Side-chain changes in a minibinder against a 4Fe-4S binding protein

The target was a 4Fe-4S binding protein from a Chloroflexota bacterium.

Target sequence: MGGSMEDGAPGAWEVLVNNRACENKQTCIDVCPTDVFDMLPATVRHPLFWLKIKAHGGQQAVPVREESCIGCMECVTACPELAITVTRRVAS

Starting minibinder sequence: PSMEEMARMAGDYVRKSSPEGAAFWDEISDDLMDLIKGGKLKEAADFFKDRLAGHKEFVKKNMTEPNMDAVAMMNTFLDIMQMAAAS

Structure prediction before any mutation:
């Protein structure tokens, strides 16, 4: 049920998508158990990166719900472009 | 943009990203451009893919953000050539 407000901590995990590498394969959406990613319109600015991603449908994964990540690494291993990095945030 | 123009754009990006990428691009660009200008797009893609594979082995030993960024552009340009060659 969508009433969970006790999960207000900053994410324990940093989730990054390299938008120069991501090719809209959507494997991260398929495997993520906590729905970290949305596919959103690509924001790359360079004409060649733009041309590539437009040929692949014009969208790229964005970790819009990073705080939901549990560190399972399924998205990292599933991405054929290895565009996704997941690291545990450490306090110093 | 033509394939020749896109090759120029890729080279410009690579040269701005990394000195090692710039050296690689400069080493192969004359041969690559000759193939592109000759309309030999499949041969150009195969040649570039082969030479880029060797450069990636070098980058594995020095995975700095500039070197990785240059490789990302070169992978992108290769993908563009391969898509065009596949008709």
């Amino acid at each position: 049920m969508g009433g969970s407000m006790e999960d207000g901590a900053p994410g324990a995990w940093e989730v990054l998508v390299n938008n120069r590498a991501c090719e809209n394969k959507q494997t991260c959406i398929d495997v993520c158990p906590t729905d970290v990613f949305d596919m959103l319109p690509a924001t790359v600015r360079h004409p060649l990166f733009w041309l590539k991603i437009k040929a692949h449908g014009g969208q790229q994964a964005v970790p819009v719900r990073e705080e939901s990540c549990i560190g399972c690494m399924e998205c990292v291993t599933a991405c054929p472009e290895l565009a996704i990095t997941v690291t545990r945030r450490v306090a110093s | 943009p033509s394939m020749e123009e896109m090759a120029r754009m890729a080279g410009d990006y690579v040269r701005k990203s990394s000195p090692e990428g710039a050296a690689f691009w400069d080493e192969i660009s004359d041969d690559l451009m000759d193939l592109i200008k000759g309309g030999k797009l499949k041969e150009a893609a195969d040649f570039f893919k082969d030479r880029l594979a060797g450069h990636k082995e070098f980058v594995k030993k020095n995975m700095t953000e500039p070197n990785m960024d240059a490789v990302a552009m070169m992978n992108t340009f290769l993908d563009i050539m391969q898509m065009a060659a596949a008709s």

All structures and effects on binding described here were computed, and should be read as plausible estimates rather than measurements.

In the first trial, by the model's reckoning, the binder carrying p.Tyr13Asn and p.Ala72Ser was far weaker than the starting design, which served as the template. Tyr13, in binder helix 1, had packed against target His46 and Phe49, while Ala72, in helix 4, only grazed target Arg20 and Phe49. The variant could not be placed reliably. Loss of the aromatic ring was a plausible cause, although the two changes were not separated.

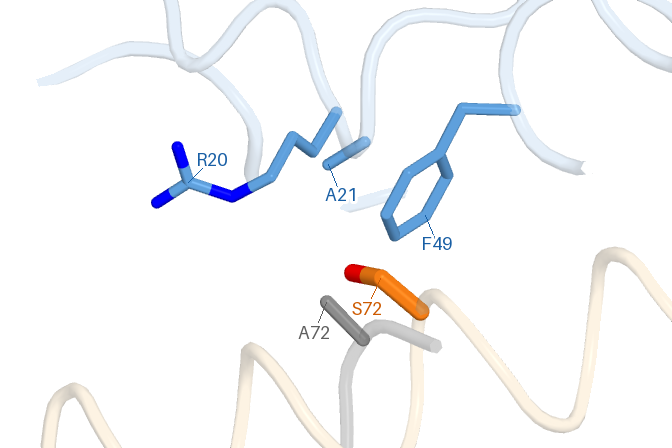
Binder p.Ala72Ser, with the old side chain in gray, the new one in orange, and target Arg20, Ala21 and Phe49 in blue. These views use one predicted model apiece and draw its polar contacts as dashes; the text counts only contacts that most of the models share.

With p.Ala10Met, p.Tyr13Val and p.Thr76Gln, the design was likely a much poorer binder than the template. Ala10 had scarcely reached target Leu48, but Thr76, in helix 4, had rested against target Leu48, Phe49 and Lys52 and hydrogen-bonded to the lysine. No dependable bound structure emerged. Glutamine may have been too long for this site, and the ring at position 13 was again missing.

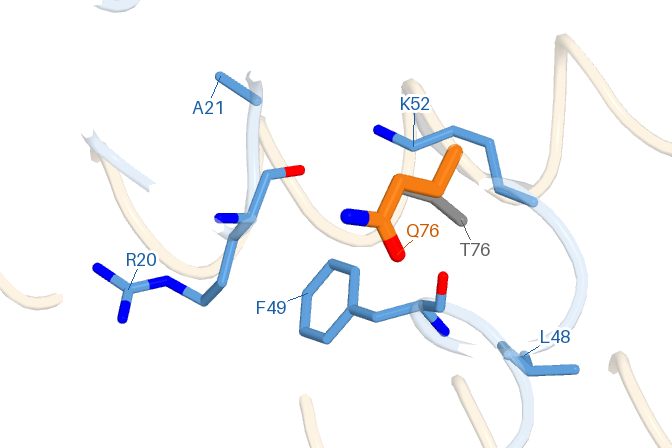
Binder p.Thr76Gln, overlaid on the template's pose, with target Arg20, Ala21, Leu48, Phe49 and Lys52.

The predicted interaction between the target and the p.Met73Tyr variant suffered severely. Met73, in helix 4, had fitted against target His46, Leu48 and Phe49, and with tyrosine there the model found no convincing binding mode. A rigid, bulky ring presumably could not occupy the space as the flexible methionine had.

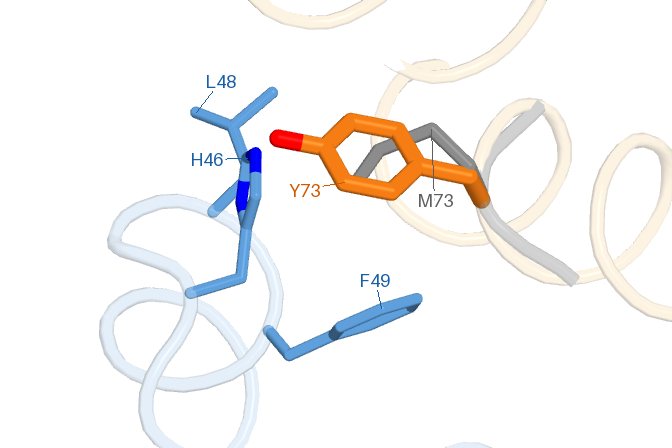
Binder p.Met73Tyr, overlaid on the template's pose, with target His46, Leu48 and Phe49.

The model rated the p.Tyr13Arg variant a weaker binder than the template. Arginine kept the contact with target His46 but lost that with Phe49, and brought a positive charge close to target Arg20. Binder Glu65 gained a salt bridge to Arg20, apparently too little to offset the lost aromatic packing and the repulsion.

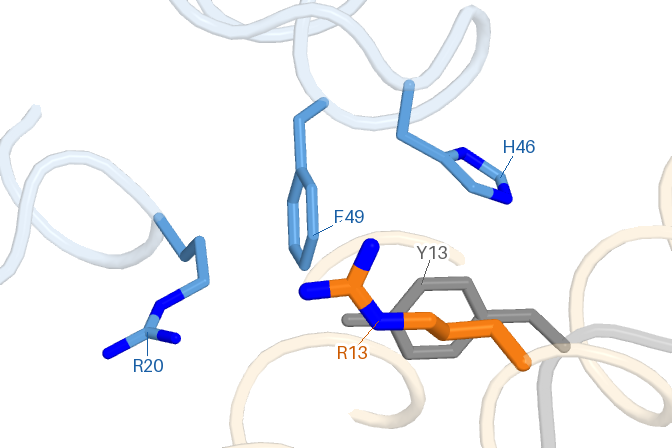
Binder p.Tyr13Arg beside target Arg20, His46 and Phe49.

Combining p.Met9Leu, p.Asp69Met and p.Met83Ile likely gave a far poorer binder. In the template, Met9 of helix 1 lay against target Pro47 and Leu48, while in helix 4 Asp69 formed a salt bridge with target Arg20 and Met83 touched target Ala55. The variant's position on the target was uncertain. Methionine could not have kept the salt bridge, but the loss could not be assigned to one change.

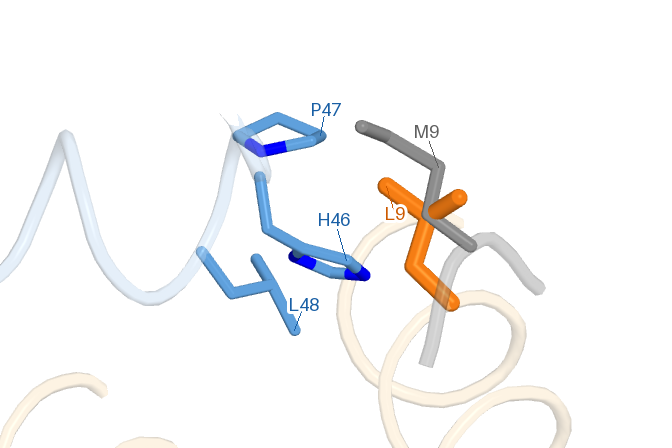
Binder p.Met9Leu beside target His46, Pro47 and Leu48.

The modelled interaction with the p.Met73Phe variant deteriorated sharply. No trustworthy arrangement replaced the methionine's packing against target His46, Leu48 and Phe49. Because phenylalanine lacks the hydroxyl of tyrosine and fared similarly, the ring itself was the probable obstacle.

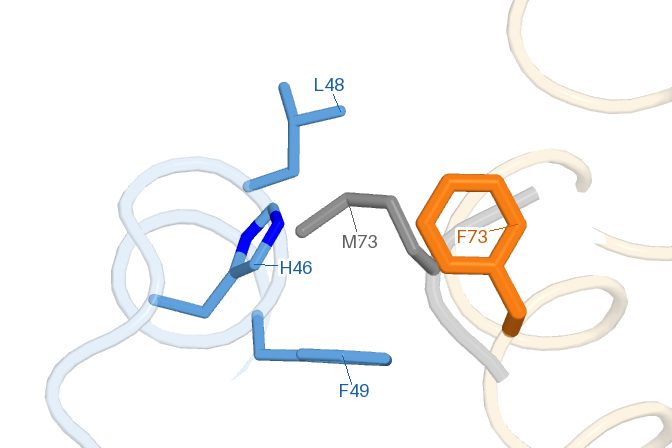
Binder p.Met73Phe with target His46, Leu48 and Phe49.

By the model's estimate, the p.Asp79Glu variant was a stronger binder than the template. At this helix 4 position, both acids hydrogen-bonded to target His56 and sat near the like charge of target Glu23. Glutamate also packed against target Lys52, suggesting that its extra methylene supplied useful reach. This variant became the template.

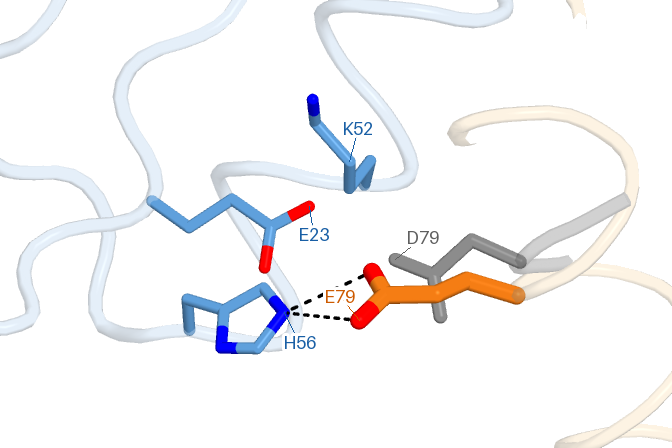
Binder p.Asp79Glu with target Glu23, Lys52 and His56.

With p.Met6Trp and p.Met73Tyr, the binder was likely much poorer than the new template. Trp6, in helix 1, still touched target Leu48, while Tyr73 kept target Leu48 and Phe49 but lost His46. The binder shifted: its Val59, Lys60 and Met63 met target Leu82, but Met9 left target Pro47 and Leu48, and Tyr13 left target His46. Given its earlier result alone, p.Met73Tyr could have accounted for the decline.

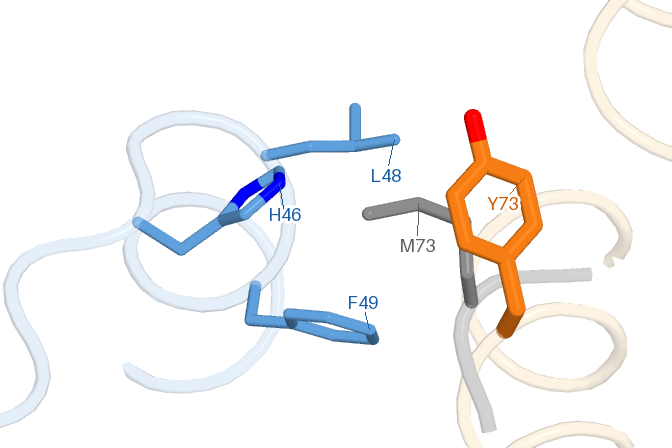
Binder p.Met73Tyr near target His46, Leu48 and Phe49.

The computed interaction between the target and the p.Met6Gln variant was essentially unaffected. Glutamine lay against target Leu48 as methionine had, so a polar side chain of similar length seemed sufficient for this contact. The change was not carried forward.

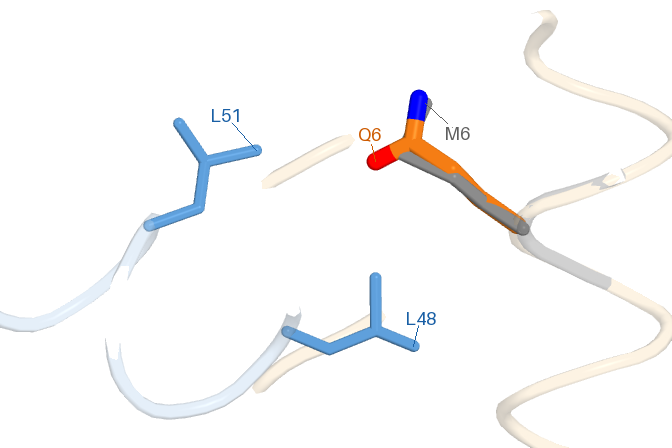
Binder p.Met6Gln beside target Leu48 and Leu51.

The model judged the variant with p.Asp69Tyr, p.Met73Ala and p.Ile80Val a far weaker binder. Tyr69 exchanged the salt bridge and packing with target Arg20 for contact with target Asn18. Ala73 reached only target Phe49, and Val80, in helix 4, kept target Leu51 but lost Leu48. New contacts elsewhere, including binder Lys60 with target Leu82, apparently could not make up for the missing charge pair and thinner hydrophobic cover.

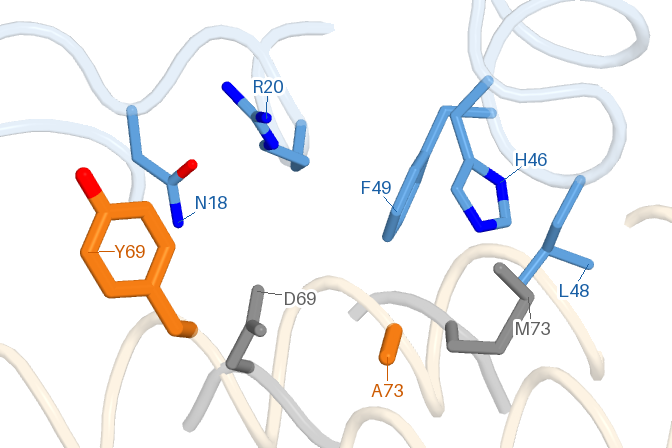
Binder p.Met73Ala and p.Asp69Tyr with target Asn18, Arg20, His46, Leu48 and Phe49.

Introducing p.Glu79Leu and p.Ile80Leu likely left the binder on par with the template. Leu79 still packed against target Lys52, giving up the hydrogen bond to His56 but also the like-charge approach to Glu23, effects that may have cancelled. Leu80 preserved the contacts with target Leu48 and Leu51. Binder Asp69 gained a hydrogen bond to target Asn18, and binder Ala72 met target Phe49. Neither change was kept.

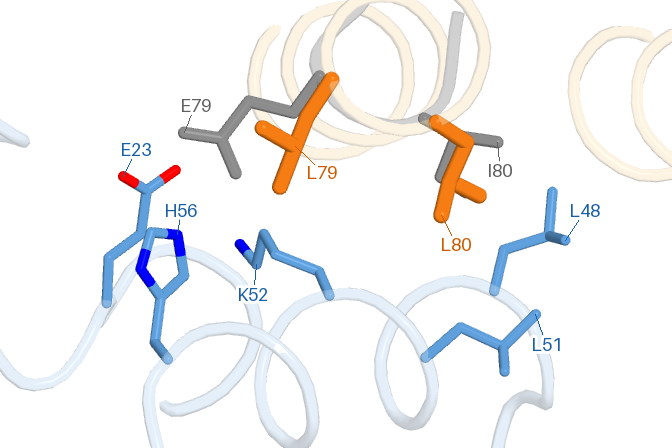
Binder p.Glu79Leu and p.Ile80Leu with target Glu23, Leu48, Leu51, Lys52 and His56.

Predicted binding of the variant with p.Tyr13Gln and p.Glu79Ala suffered heavily, and no reliable complex was obtained. The changes removed both the ring that had met target His46 and Phe49 and the side chain that had reached target Lys52 and His56. Either loss could have contributed.

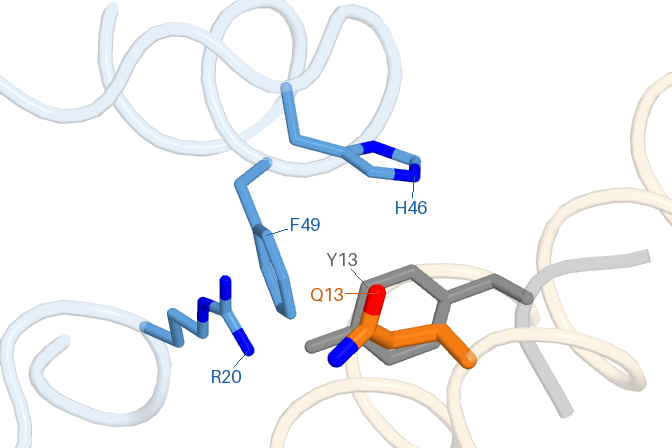
Binder p.Tyr13Gln near target Arg20, His46 and Phe49.

By the model's reckoning, the variant with p.Leu32Val, p.Met68Gln and p.Val71Ala bound more strongly than the template. Met68, in helix 4, had only brushed target Leu82, whereas Gln68 hydrogen-bonded to that residue's backbone and both packed against and hydrogen-bonded to target Asn18. Binder Lys60 also met Leu82, Glu65 formed a salt bridge with target Arg20, and Asp69 traded its packing on Arg20 for a hydrogen bond to Asn18. Positions 32 (helix 2) and 71 (helix 4) made no lasting target contact, so the amide's fit to these target loops was the likeliest explanation, though it was not tested alone. All three changes entered the template.

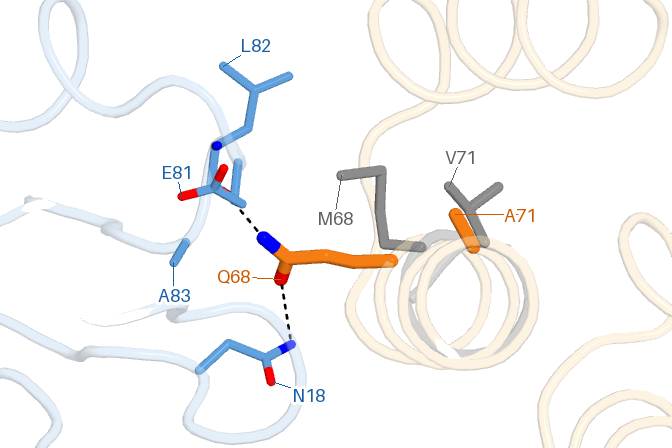
Binder p.Met68Gln and p.Val71Ala with target Asn18, Glu81, Leu82 and Ala83.

With p.Tyr13Asn and p.Glu65Ile, the design was likely a far poorer binder than this template. The short Asn13 hardly reached target His46 and no longer met Phe49, while Ile65, in helix 4, lost the salt bridge to target Arg20. Binder Gln68 also stopped packing against target Asn18. Weakening the hydrophobic and charged contacts together may explain the size of the decline.

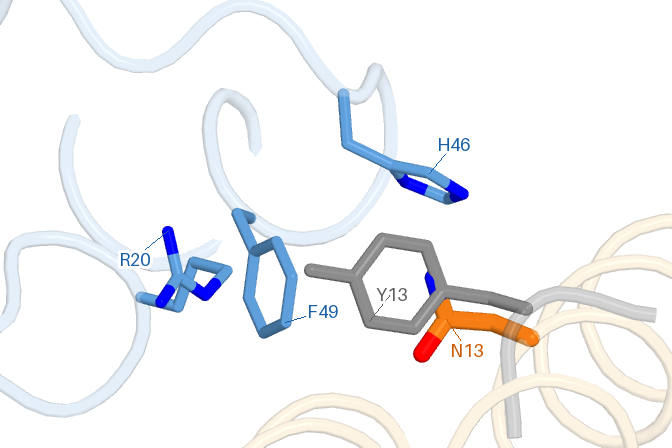
Binder p.Tyr13Asn with target Arg20, His46 and Phe49.

The expected interaction between the target and the p.Thr76Ile variant was greatly impaired, and the model could not settle on a bound position. Isoleucine is branched like threonine, but is larger and has no hydroxyl to bond with target Lys52. The site beside target Leu48 and Phe49 therefore seemed to require small size, the hydrogen bond, or both.

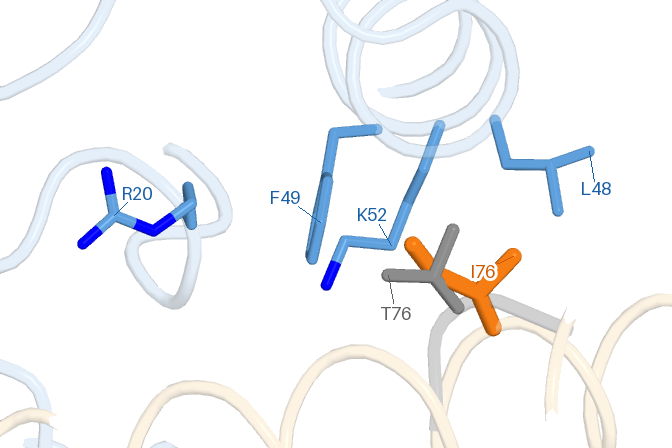
Binder p.Thr76Ile with target Arg20, Leu48, Phe49 and Lys52.

The model rated the variant with p.Lys61Gln, p.Gln68Met and p.Glu79Asp a much weaker binder. Position 61, in helix 3, had no stable target contact either way. Met68 lost the hydrogen bonds to target Asn18 and Leu82, and Asp79 kept its bond to target His56 but no longer packed against Lys52. Links from binder Glu65, Asp69 and Asn75 to target Arg20, Asn18 and Glu23, respectively, also disappeared. The result was consistent with Gln68 and Glu79 supporting a wider polar network.

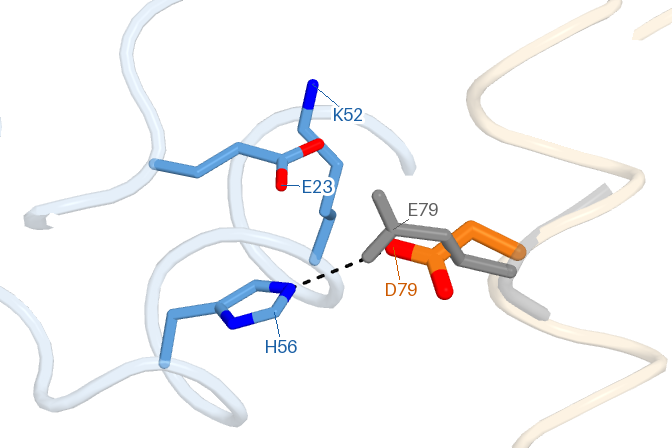
Binder p.Glu79Asp beside target Glu23, Lys52 and His56.

Placing p.Tyr13Glu in the binder likely made it poorer than the template. Glutamate left target His46 and Phe49 to pack against target Arg20 and form a salt bridge with it, while binder Gln68 lost its hold on target Asn18 and Leu82. Neither charge had matched tyrosine at position 13, which pointed to the value of its aromatic packing.

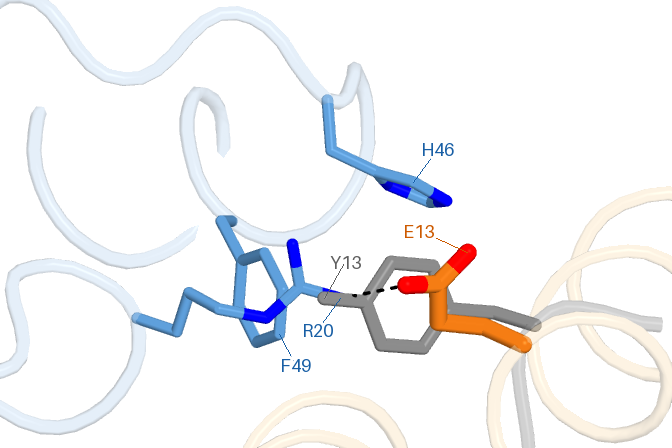
Binder p.Tyr13Glu beside target Arg20, His46 and Phe49.

The modelled interaction with the variant carrying p.Glu65Tyr, p.Met73Lys and p.Met83Phe suffered badly, leaving no credible bound structure. The changes removed an acidic partner of target Arg20, put a charge where methionine had met target His46, Leu48 and Phe49, and enlarged the residue next to target Ala55. Burying lysine would probably be costly, but its share of the effect was unresolved.

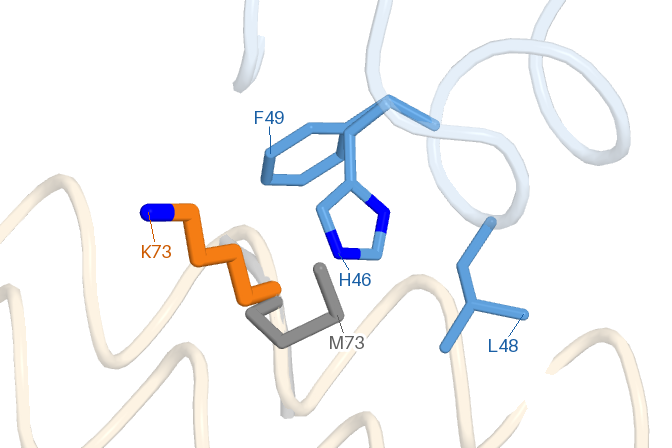
Binder p.Met73Lys, overlaid on the template's pose, with target His46, Leu48 and Phe49.

By the model's estimate, the variant with p.Pro66Ala and p.Gln82Glu was a far stronger binder than the template. Neither helix 4 position held a steady target contact before or after, so direct contacts did not explain the gain. Elsewhere, binder Lys56 and Val59 came to rest on target Leu82 and binder Met63 on target Thr85, while Gln68 lost its hydrogen bond to target Asn18. Replacing proline may have let helix 3 and the adjoining loop settle closer, but the changes were not tested separately. Both were kept.

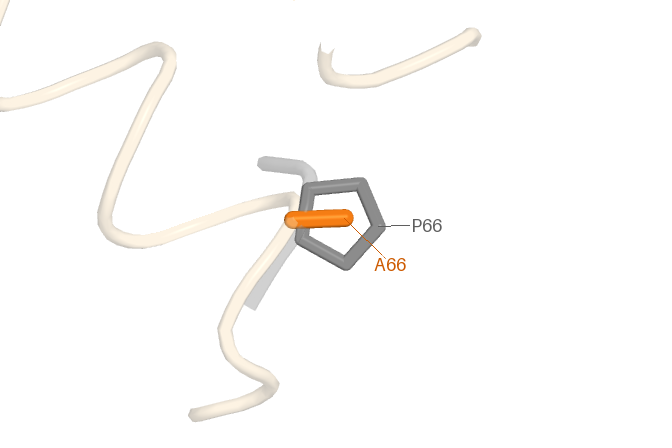
Binder p.Pro66Ala, with no target residue near enough to be drawn.

This last variant was the best design overall and was predicted to bind far better than the starting design, with a confidently modelled interface. It carried p.Leu32Val, p.Pro66Ala, p.Met68Gln, p.Val71Ala, p.Asp79Glu and p.Gln82Glu.

Final minibinder sequence: PSMEEMARMAGDYVRKSSPEGAAFWDEISDDVMDLIKGGKLKEAADFFKDRLAGHKEFVKKNMTEANQDAAAMMNTFLEIMEMAAAS

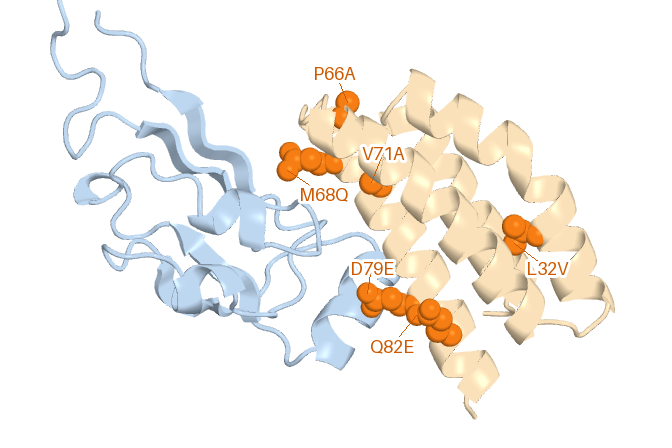
The final complex, with the target in pale blue, the binder in pale orange and side chains that differ from the start as orange spheres.

Taken together, the predictions favored a binder that covered the target's largely hydrophobic stretch from His46 to Lys52 with closely fitted side chains from helices 1 and 4. Single changes supported an aromatic Tyr13, a flexible, nonpolar Met73 and a small, hydrogen-bonding Thr76. Binder Met6, Met9 and Ile80 completed this cover, with glutamine tolerated at position 6 and, in a paired change, leucine at 80.

Around that core, and mostly on the evidence of combined changes, the predictions favored acids at binder positions 65 and 69 facing target Arg20, glutamine at 68 to reach target Asn18 and the backbone of Leu82 and Ala83, and a side chain at 79 long enough to lie against target Lys52. In the best design, binder Asn75 also hydrogen-bonded to target Glu23 and Glu81, and the binder pair Ala66 and Glu82 came with wider packing against target Leu82 and Thr85. The predictions argued against rings at position 73, isoleucine at 76 and charged replacements for Tyr13. They also disfavored every combination that shortened Tyr13, put alanine or lysine at 73, or removed an acid facing target Arg20.